# Nanobody edits against a Roadblock/LAMTOR2 domain protein

An aspartate, set between leucines on a short loop, is the most distinctive residue of this site. The target is a Roadblock/LAMTOR2 domain-containing protein from Pseudomonadota, and the binder is a nanobody. Every structure and outcome here is computed, and none has been tested at the bench.

Target: MAGRVRSILRNLQASSAHIEACAVVTLDGLLIASVMSDEVNADRFAAMCASLLTLASRAAQEIARGDLRQIILDGSEGQMLLTHAGGCGVLAVAGRPTAQLGKLILDARSTARELAELEG

Starting nanobody: EVQLQASGGGLVQPGGSLRLSCAASGITSSIFSMSWYRQAPGKQREVVATIFPKFEPIYQDSVEGRFTISRDMAKNTVYLQMNSLKPEDTAVYFCNARTRRDPFIAYWGQGTQVTVSS

Folding the sequences together gives this model.
Amino acid sequence: MAGRVRSILRNLQASSAHIEACAVVTLDGLLIASVMSDEVNADRFAAMCASLLTLASRAAQEIARGDLRQIILDGSEGQMLLTHAGGCGVLAVAGRPTAQLGKLILDARSTARELAELEG
Amino acid sequence: EVQLQASGGGLVQPGGSLRLSCAASGITSSIFSMSWYRQAPGKQREVVATIFPKFEPIYQDSVEGRFTISRDMAKNTVYLQMNSLKPEDTAVYFCNARTRRDPFIAYWGQGTQVTVSS
């Protein structure tokens, strides 16, 4: 399973020059697979993603926004999306500074759909 | 209400084994996941392993190959078989469960102490 997830992530990065990194992580912060620079500690990144999702989900419910669908991190060096990826986790996609947000969202949505098909 | 009870901790020598169990009760919707976490003295709580109904278990790198998470579907019980224990595995071990109704909410059990003496 993790090998098939990694293959999907590699295809995502290969098909878009504007994607710098991507990962699939569990809600508890375990890494399922990633395509990212060796300078990034993937396990720590996975734990950070889980913490963000937990807090964001609680915040969305607190102000009556319903179920969390995605998080957009808008940083000075680019944007990152966290979005639901099937029954086991979350897809993270980080764009290069030149990436258009609309394209990142479309790429992430398509990839999340592929991942959901693997998990049944 | 969902309740979790972890047990099976103890004192073992390095290289030894322990089997933890965690029984869940009060489950009224299907299970999304069950996980084991641990917290060593002075450290933050960290996830060790997660098991899903339809997906292979996922492990933290430091325990993969030594620990095995498994479940008894009939009893809503999850187990953690811990082999080749090291002093670094000394911690309070906790279990949690997430249900499909709202998987972002985790239900926690009380911890069980595992001590690996060198």
């Amino acid at each position: 399973m993790a090998g098939r997830v990694r293959s999907i992530l590699r295809n995502l990065q290969a098909s878009s020059a504007h994607i710098e990194a991507c990962a699939v992580v569990t809600l508890d912060g375990l890494l399922i697979a990633s395509v990212m620079s060796d300078e990034v500690n993937a396990d720590r990144f996975a734990a950070m993603c889980a913490s963000l999702l937990t807090l964001a989900s609680r915040a969305a419910q607190e102000i009556a926004r319903g179920d969390l669908r995605q998080i957009i991190l808008d940083g000075s060096e680019g944007q990152m999306l966290l979005t639901h990826a099937g029954g086991c986790g979350v897809l993270a996609v980080a764009g290069r500074p030149t990436a258009q947000l609309g394209k990142l969202i479309l790429d992430a949505r398509s990839t999340a759909r592929e991942l959901a098909e693997l998990e049944g | 209400e969902v309740q979790l009870q972890a047990s099976g901790g103890g004192l073992v020598q390095p290289g030894g084994s322990l089997r933890l169990s965690c029984a869940a009760s009060g489950i009224t919707s299907s299970i999304f996941s069950m996980s084991w976490y641990r917290q060593a003295p002075g450290k933050q709580r960290e996830v060790v392993a997660t098991i899903f109904p339809k997906f292979e278990p996922i492990y933290q790198d430091s325990v993969e190959g030594r620990f095995t998470i498994s479940r008894d579907m009939a009893k809503n019980t999850v187990y953690l078989q811990m082999n080749s224990l090291k002093p670094e595995d000394t911690a309070v071990y906790f279990c949690n469960a997430r249900t499909r109704r709202d998987p972002f909410i985790a239900y926690w059990g009380q911890g069980t102490q595992v001590t690996v003496s060198s």

Numbering runs sequentially along each chain, with no antibody scheme. The aspartate is target D28, flanked by L27 and L30. Binder S35, Y37 and N96 hydrogen-bond to it, and binder R98 forms a salt bridge. Below, edited residues belong to the binder and their partners to the target. Each mutant is built on, and compared with, the best design so far, the parent.

1. F32->Y and I58->T alter a CDR1 ring resting on L27, G87 and C88, and a CDR2 side chain against L30 and I32. With these edits, recognition is predicted to deteriorate. Y32 hydrogen-bonds to the G89 backbone but leaves C88, and T58 keeps only L30. Hydroxyls may suit these largely nonpolar patches poorly.

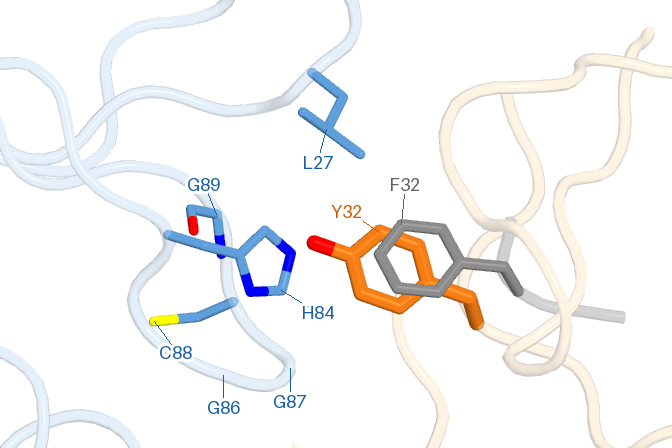
F32->Y, with the old side chain gray, the new one orange, and target residues including L27, C88 and G89 blue. Throughout, dashed lines are the polar contacts of just the one model drawn; the text goes by what most predictions agree on, which may be fewer bonds.

2. S35->G and R98->P replace a CDR1 hydrogen-bond donor to D28 and the CDR3 arginine that pairs with D28 and lies on L27. The predicted outcome is a large loss. The model finds no reliable placement, plausibly because neither replacement can satisfy the carboxylate.

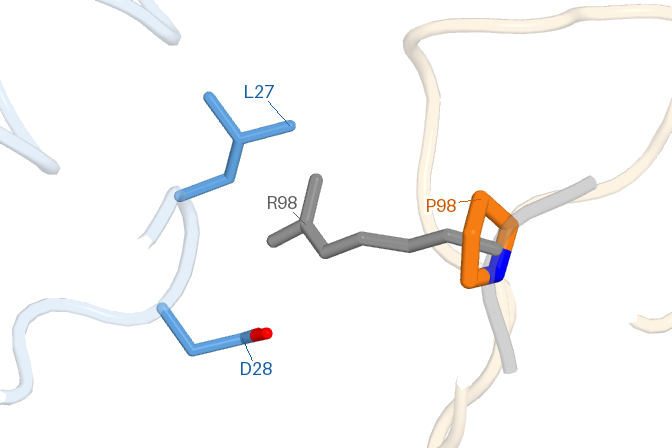
R98->P laid onto the parent's pose, beside target L27 and D28.

3. F32->Y returns with T50->I and F104->K. F32 sits on L27, G87 and C88, T50 in CDR2 grazes D28 and L30, and F104 in CDR3 covers L27 and S57. This mutant is expected to bind worse. Y32 bonds to the G87 backbone, I50 meets T26, D28 and L30, and K104 moves to H84. Binder F52 and F55 lose C88, and N96 loses D28. Crowding the aspartate or uncovering L27 could be responsible.

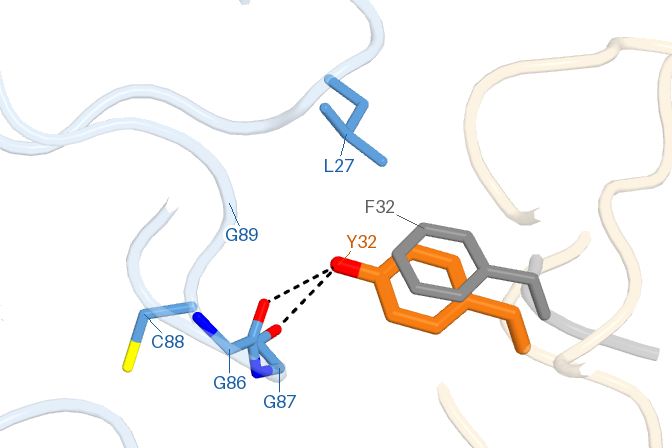
F32->Y beside target L27 and G86 through G89.

4. S33->V and N96->H change a CDR1 serine that brushes D28 and a CDR3 asparagine bonded to it. Modelled recognition deteriorates sharply, and no convincing complex emerges. Space around the aspartate is perhaps too tight for larger side chains.

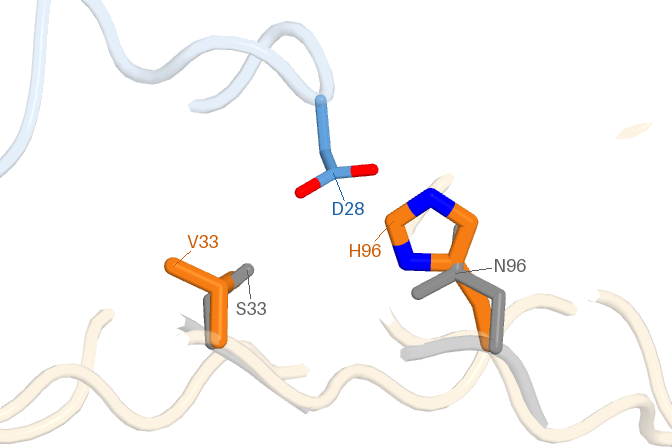
N96->H and S33->V laid onto the parent's pose, around target D28.

5. F55->Y alters the CDR2 ring on M1, C88 and E119, while R98->Y replaces the salt-bridge partner of D28. Against the parent, the computed result is a heavy loss. The nanobody has no dependable pose. I suspect the missing charge, though the edits cannot be separated.

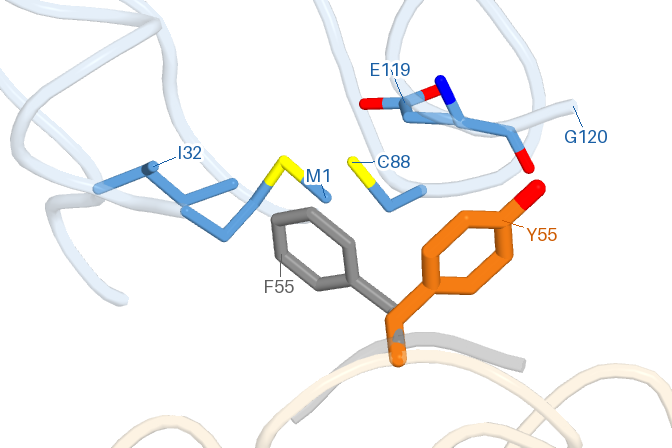
F55->Y laid onto the parent's pose, near target M1, I32, C88 and E119.

6. I58->V trims the side chain on L30 and I32, and D102->N neutralizes a CDR3 residue hydrogen-bonded to Q61. This one is predicted to bind better, and it becomes the parent. V58 lies against T26 and L30, while N102 only skims D67. A compact nonpolar residue may fit position 58 well, but the contacts do not clearly explain the gain.

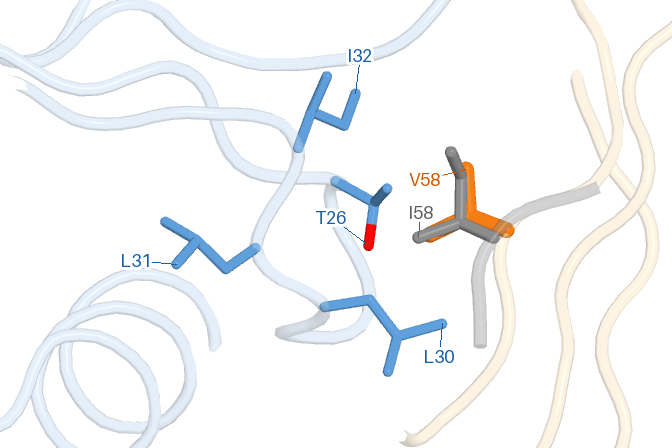
I58->V among target T26, L30, L31 and I32.

7. S35->Y and F55->W enlarge the serine bonded to D28 and the ring now resting on M1, I32 and C88. Should both be made, recognition is expected to fall steeply. No trustworthy arrangement is found, possibly because tyrosine cannot fit where serine meets the aspartate.

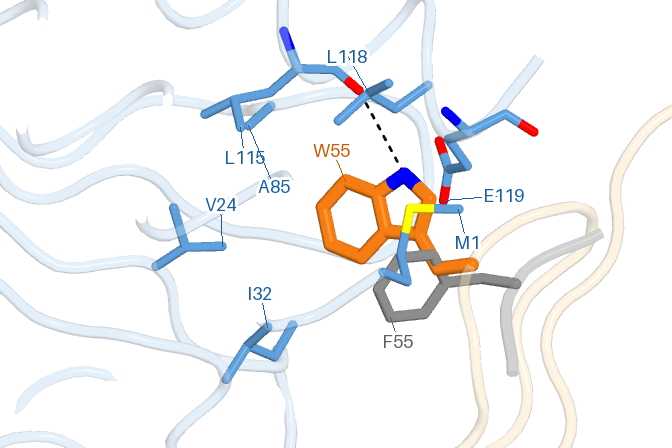
F55->W near target M1, I32, L118 and E119.

8. F55->L and R98->K conservatively replace that same ring and the arginine, which here holds D28 and both packs against L27 and bonds to its backbone. The predicted outcome is a large loss. L55 touches M1, C88 and E119. K98 keeps the salt bridge and packing but lacks the backbone bond. Binder N96 releases D28, although T50 bonds to it and P103 reaches L27. Charge alone may be insufficient at position 98, or the lost ring may matter.

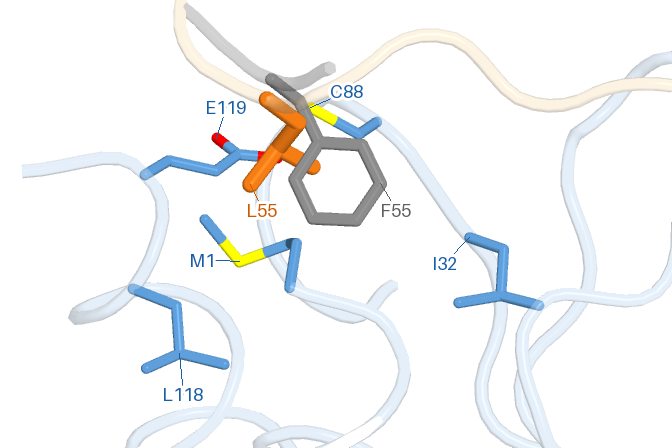
F55->L near target M1, I32, C88 and E119.

9. F32->W, T50->L and Y59->L change the ring on L27, G87 and C88, the threonine at the edge of D28 and L30, and a CDR2 tyrosine glancing off L30. The mutant is modelled as binding far worse. Its placement is uncertain, so excess bulk at positions 32 and 50 is only a guess.

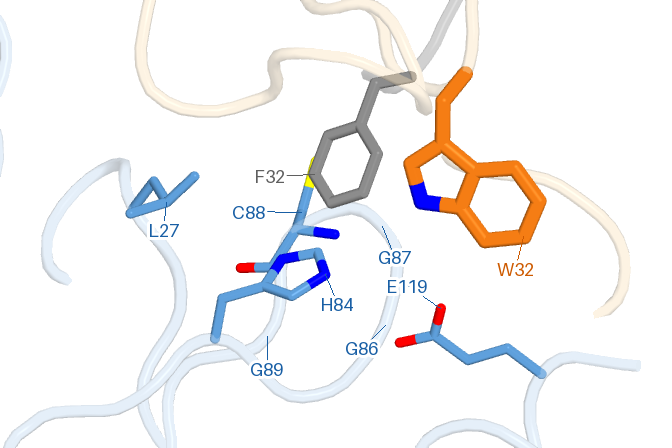
F32->W near target L27, H84, G87 and C88.

10. E56->P replaces a CDR2 glutamate against M1, and T99->L a CDR3 residue with no lasting target contact. Predicted recognition improves, and both edits carry forward. P56 stays on M1, L99 still has no steady partner, and binder P103 settles onto L27. The benefit may be indirect, through loop shape or stiffness.

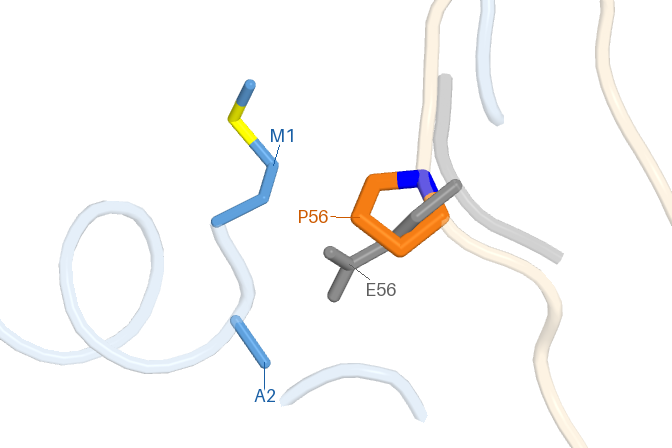
E56->P beside target M1 and A2.

11. S35->G and P56->G remove the side chains that bond to D28 and lean on M1, respectively. The computed outcome is a loss. Neither glycine keeps a steady contact, although binder T50 picks up a bond to D28. Lost contacts and a looser backbone probably outweigh that compensation.

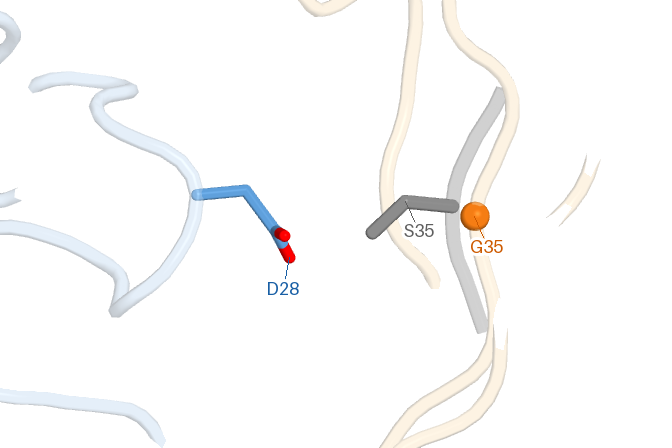
S35->G beside target D28.

12. F32->M and V58->R replace the ring on L27, G87 and C88 and the valine on T26 and L30. We get weaker predicted binding. M32 touches H84 and G87, while R58 meets L30 and I32 and bonds to the L31 backbone. Both position 32 and binder P103 come off L27, which may cost more than the new bond returns.

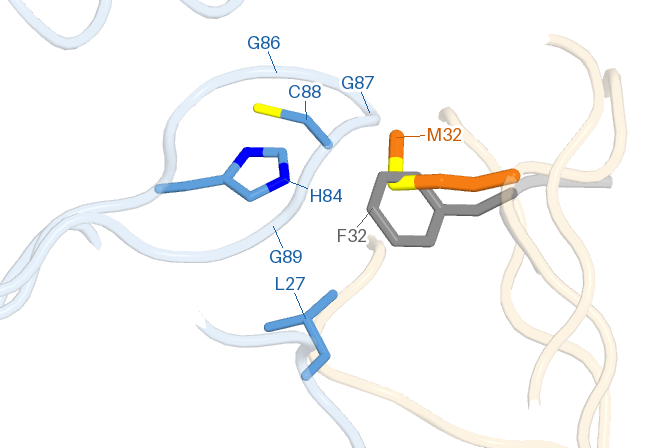
F32->M near target L27, H84, G87 and C88.

13. F32->S shrinks that same ring, and T50->W enlarges the threonine lightly touching D28 and L30. Recognition is predicted to deteriorate badly, with no credible pose. Serine likely leaves L27 exposed, and tryptophan may obstruct the target loop.

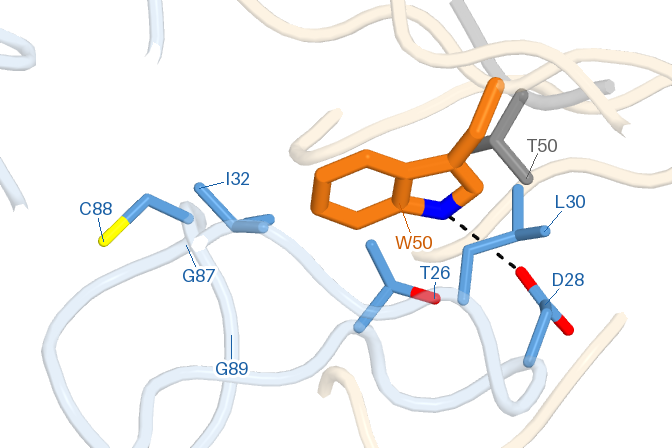
T50->W near target T26, D28, L30 and I32.

14. F32->Y, N96->W and R101->L alter the ring on L27, G87 and C88, the asparagine bonded to D28, and a CDR3 arginine grazing D67. The modelled outcome is a large loss. Y32 drops C88, W96 scarcely reaches D28, L101 has no stable partner, and binder P103 leaves L27. Earlier mutants carrying Y32 suffer less, which points tentatively to the broken bond to D28.

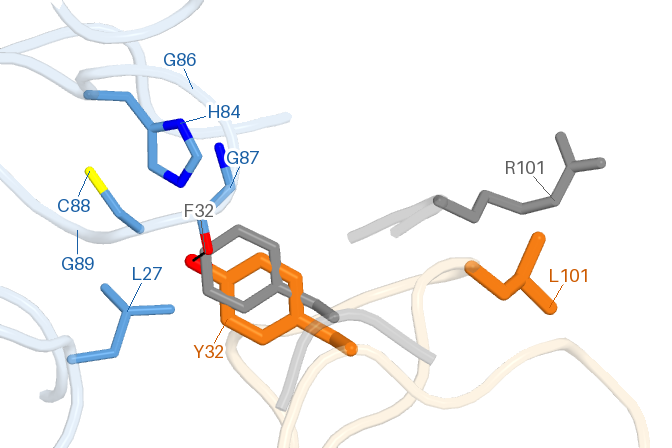
F32->Y and R101->L, with target L27, H84 and G86 through G89.

15. S33->G and S35->R change the CDR1 serines that respectively brush and bond to D28. This mutant is expected to bind far worse, and the model cannot place it reliably. Arginine complements the aspartate's charge but is probably too long for position 35.

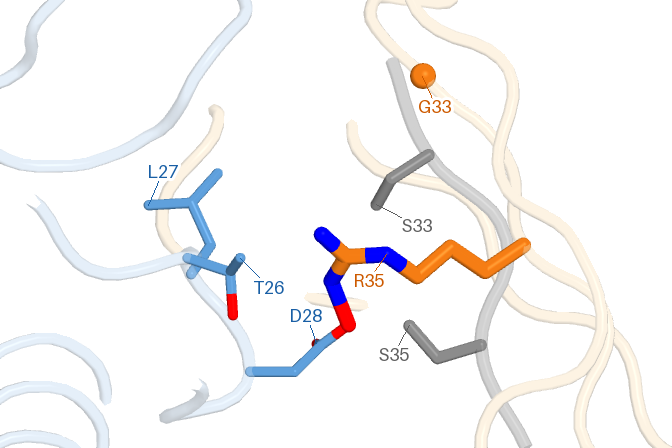
S35->R and S33->G beside target T26, L27 and D28.

16. N102->H, F104->L and I105->D all fall in CDR3. In the parent, N102 bonds to and packs against D67, F104 spans L27, L53, S57, L68 and H84, and I105 has no steady partner. Predicted recognition improves, and the edits are kept. H102 retains the bond to D67, L104 covers L27, S57 and L68, and D105 gains a hydrogen bond to Q61. That new bond may help while leucine preserves enough packing, but no edit can be credited alone.

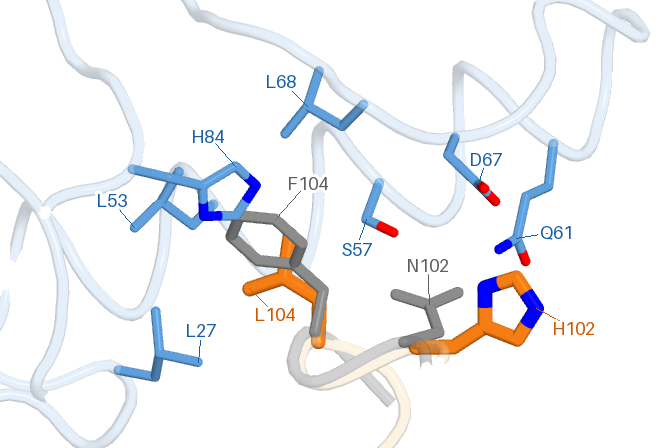
F104->L and N102->H among target L27, S57, Q61, D67 and L68.

This mutant is the best overall and is predicted to bind far better than the start. It carries E56->P, I58->V, T99->L, D102->H, F104->L and I105->D.

Final nanobody: EVQLQASGGGLVQPGGSLRLSCAASGITSSIFSMSWYRQAPGKQREVVATIFPKFPPVYQDSVEGRFTISRDMAKNTVYLQMNSLKPEDTAVYFCNARLRRHPLDAYWGQGTQVTVSS

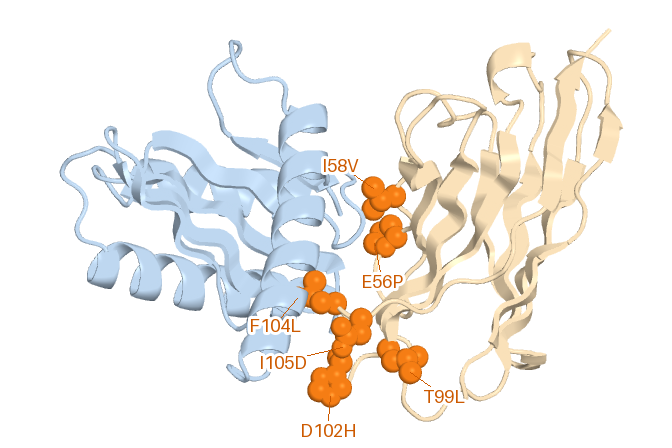
The final complex, with the target pale blue, the binder pale orange, and side chains that differ from the start as orange spheres.

The predictions favor a snug polar cradle for target D28, made of binder S35, Y37, N96 and R98, with a small residue at position 50. Around it they favor nonpolar cover: binder F32, P103 and L104 on target L27, binder V47 and V58 on target L30, and binder F52, F55 and P56 across target T26, C88 and M1. The rim has room for change, with polar side chains at binder 102 and 105 reaching target D67 and Q61. Since edits always come in groups, each preference is an inference. Still, the predictions argue against stripping or enlarging the partners of D28, replacing binder F32 or F55, and trading nonpolar packing for an extra hydrogen bond.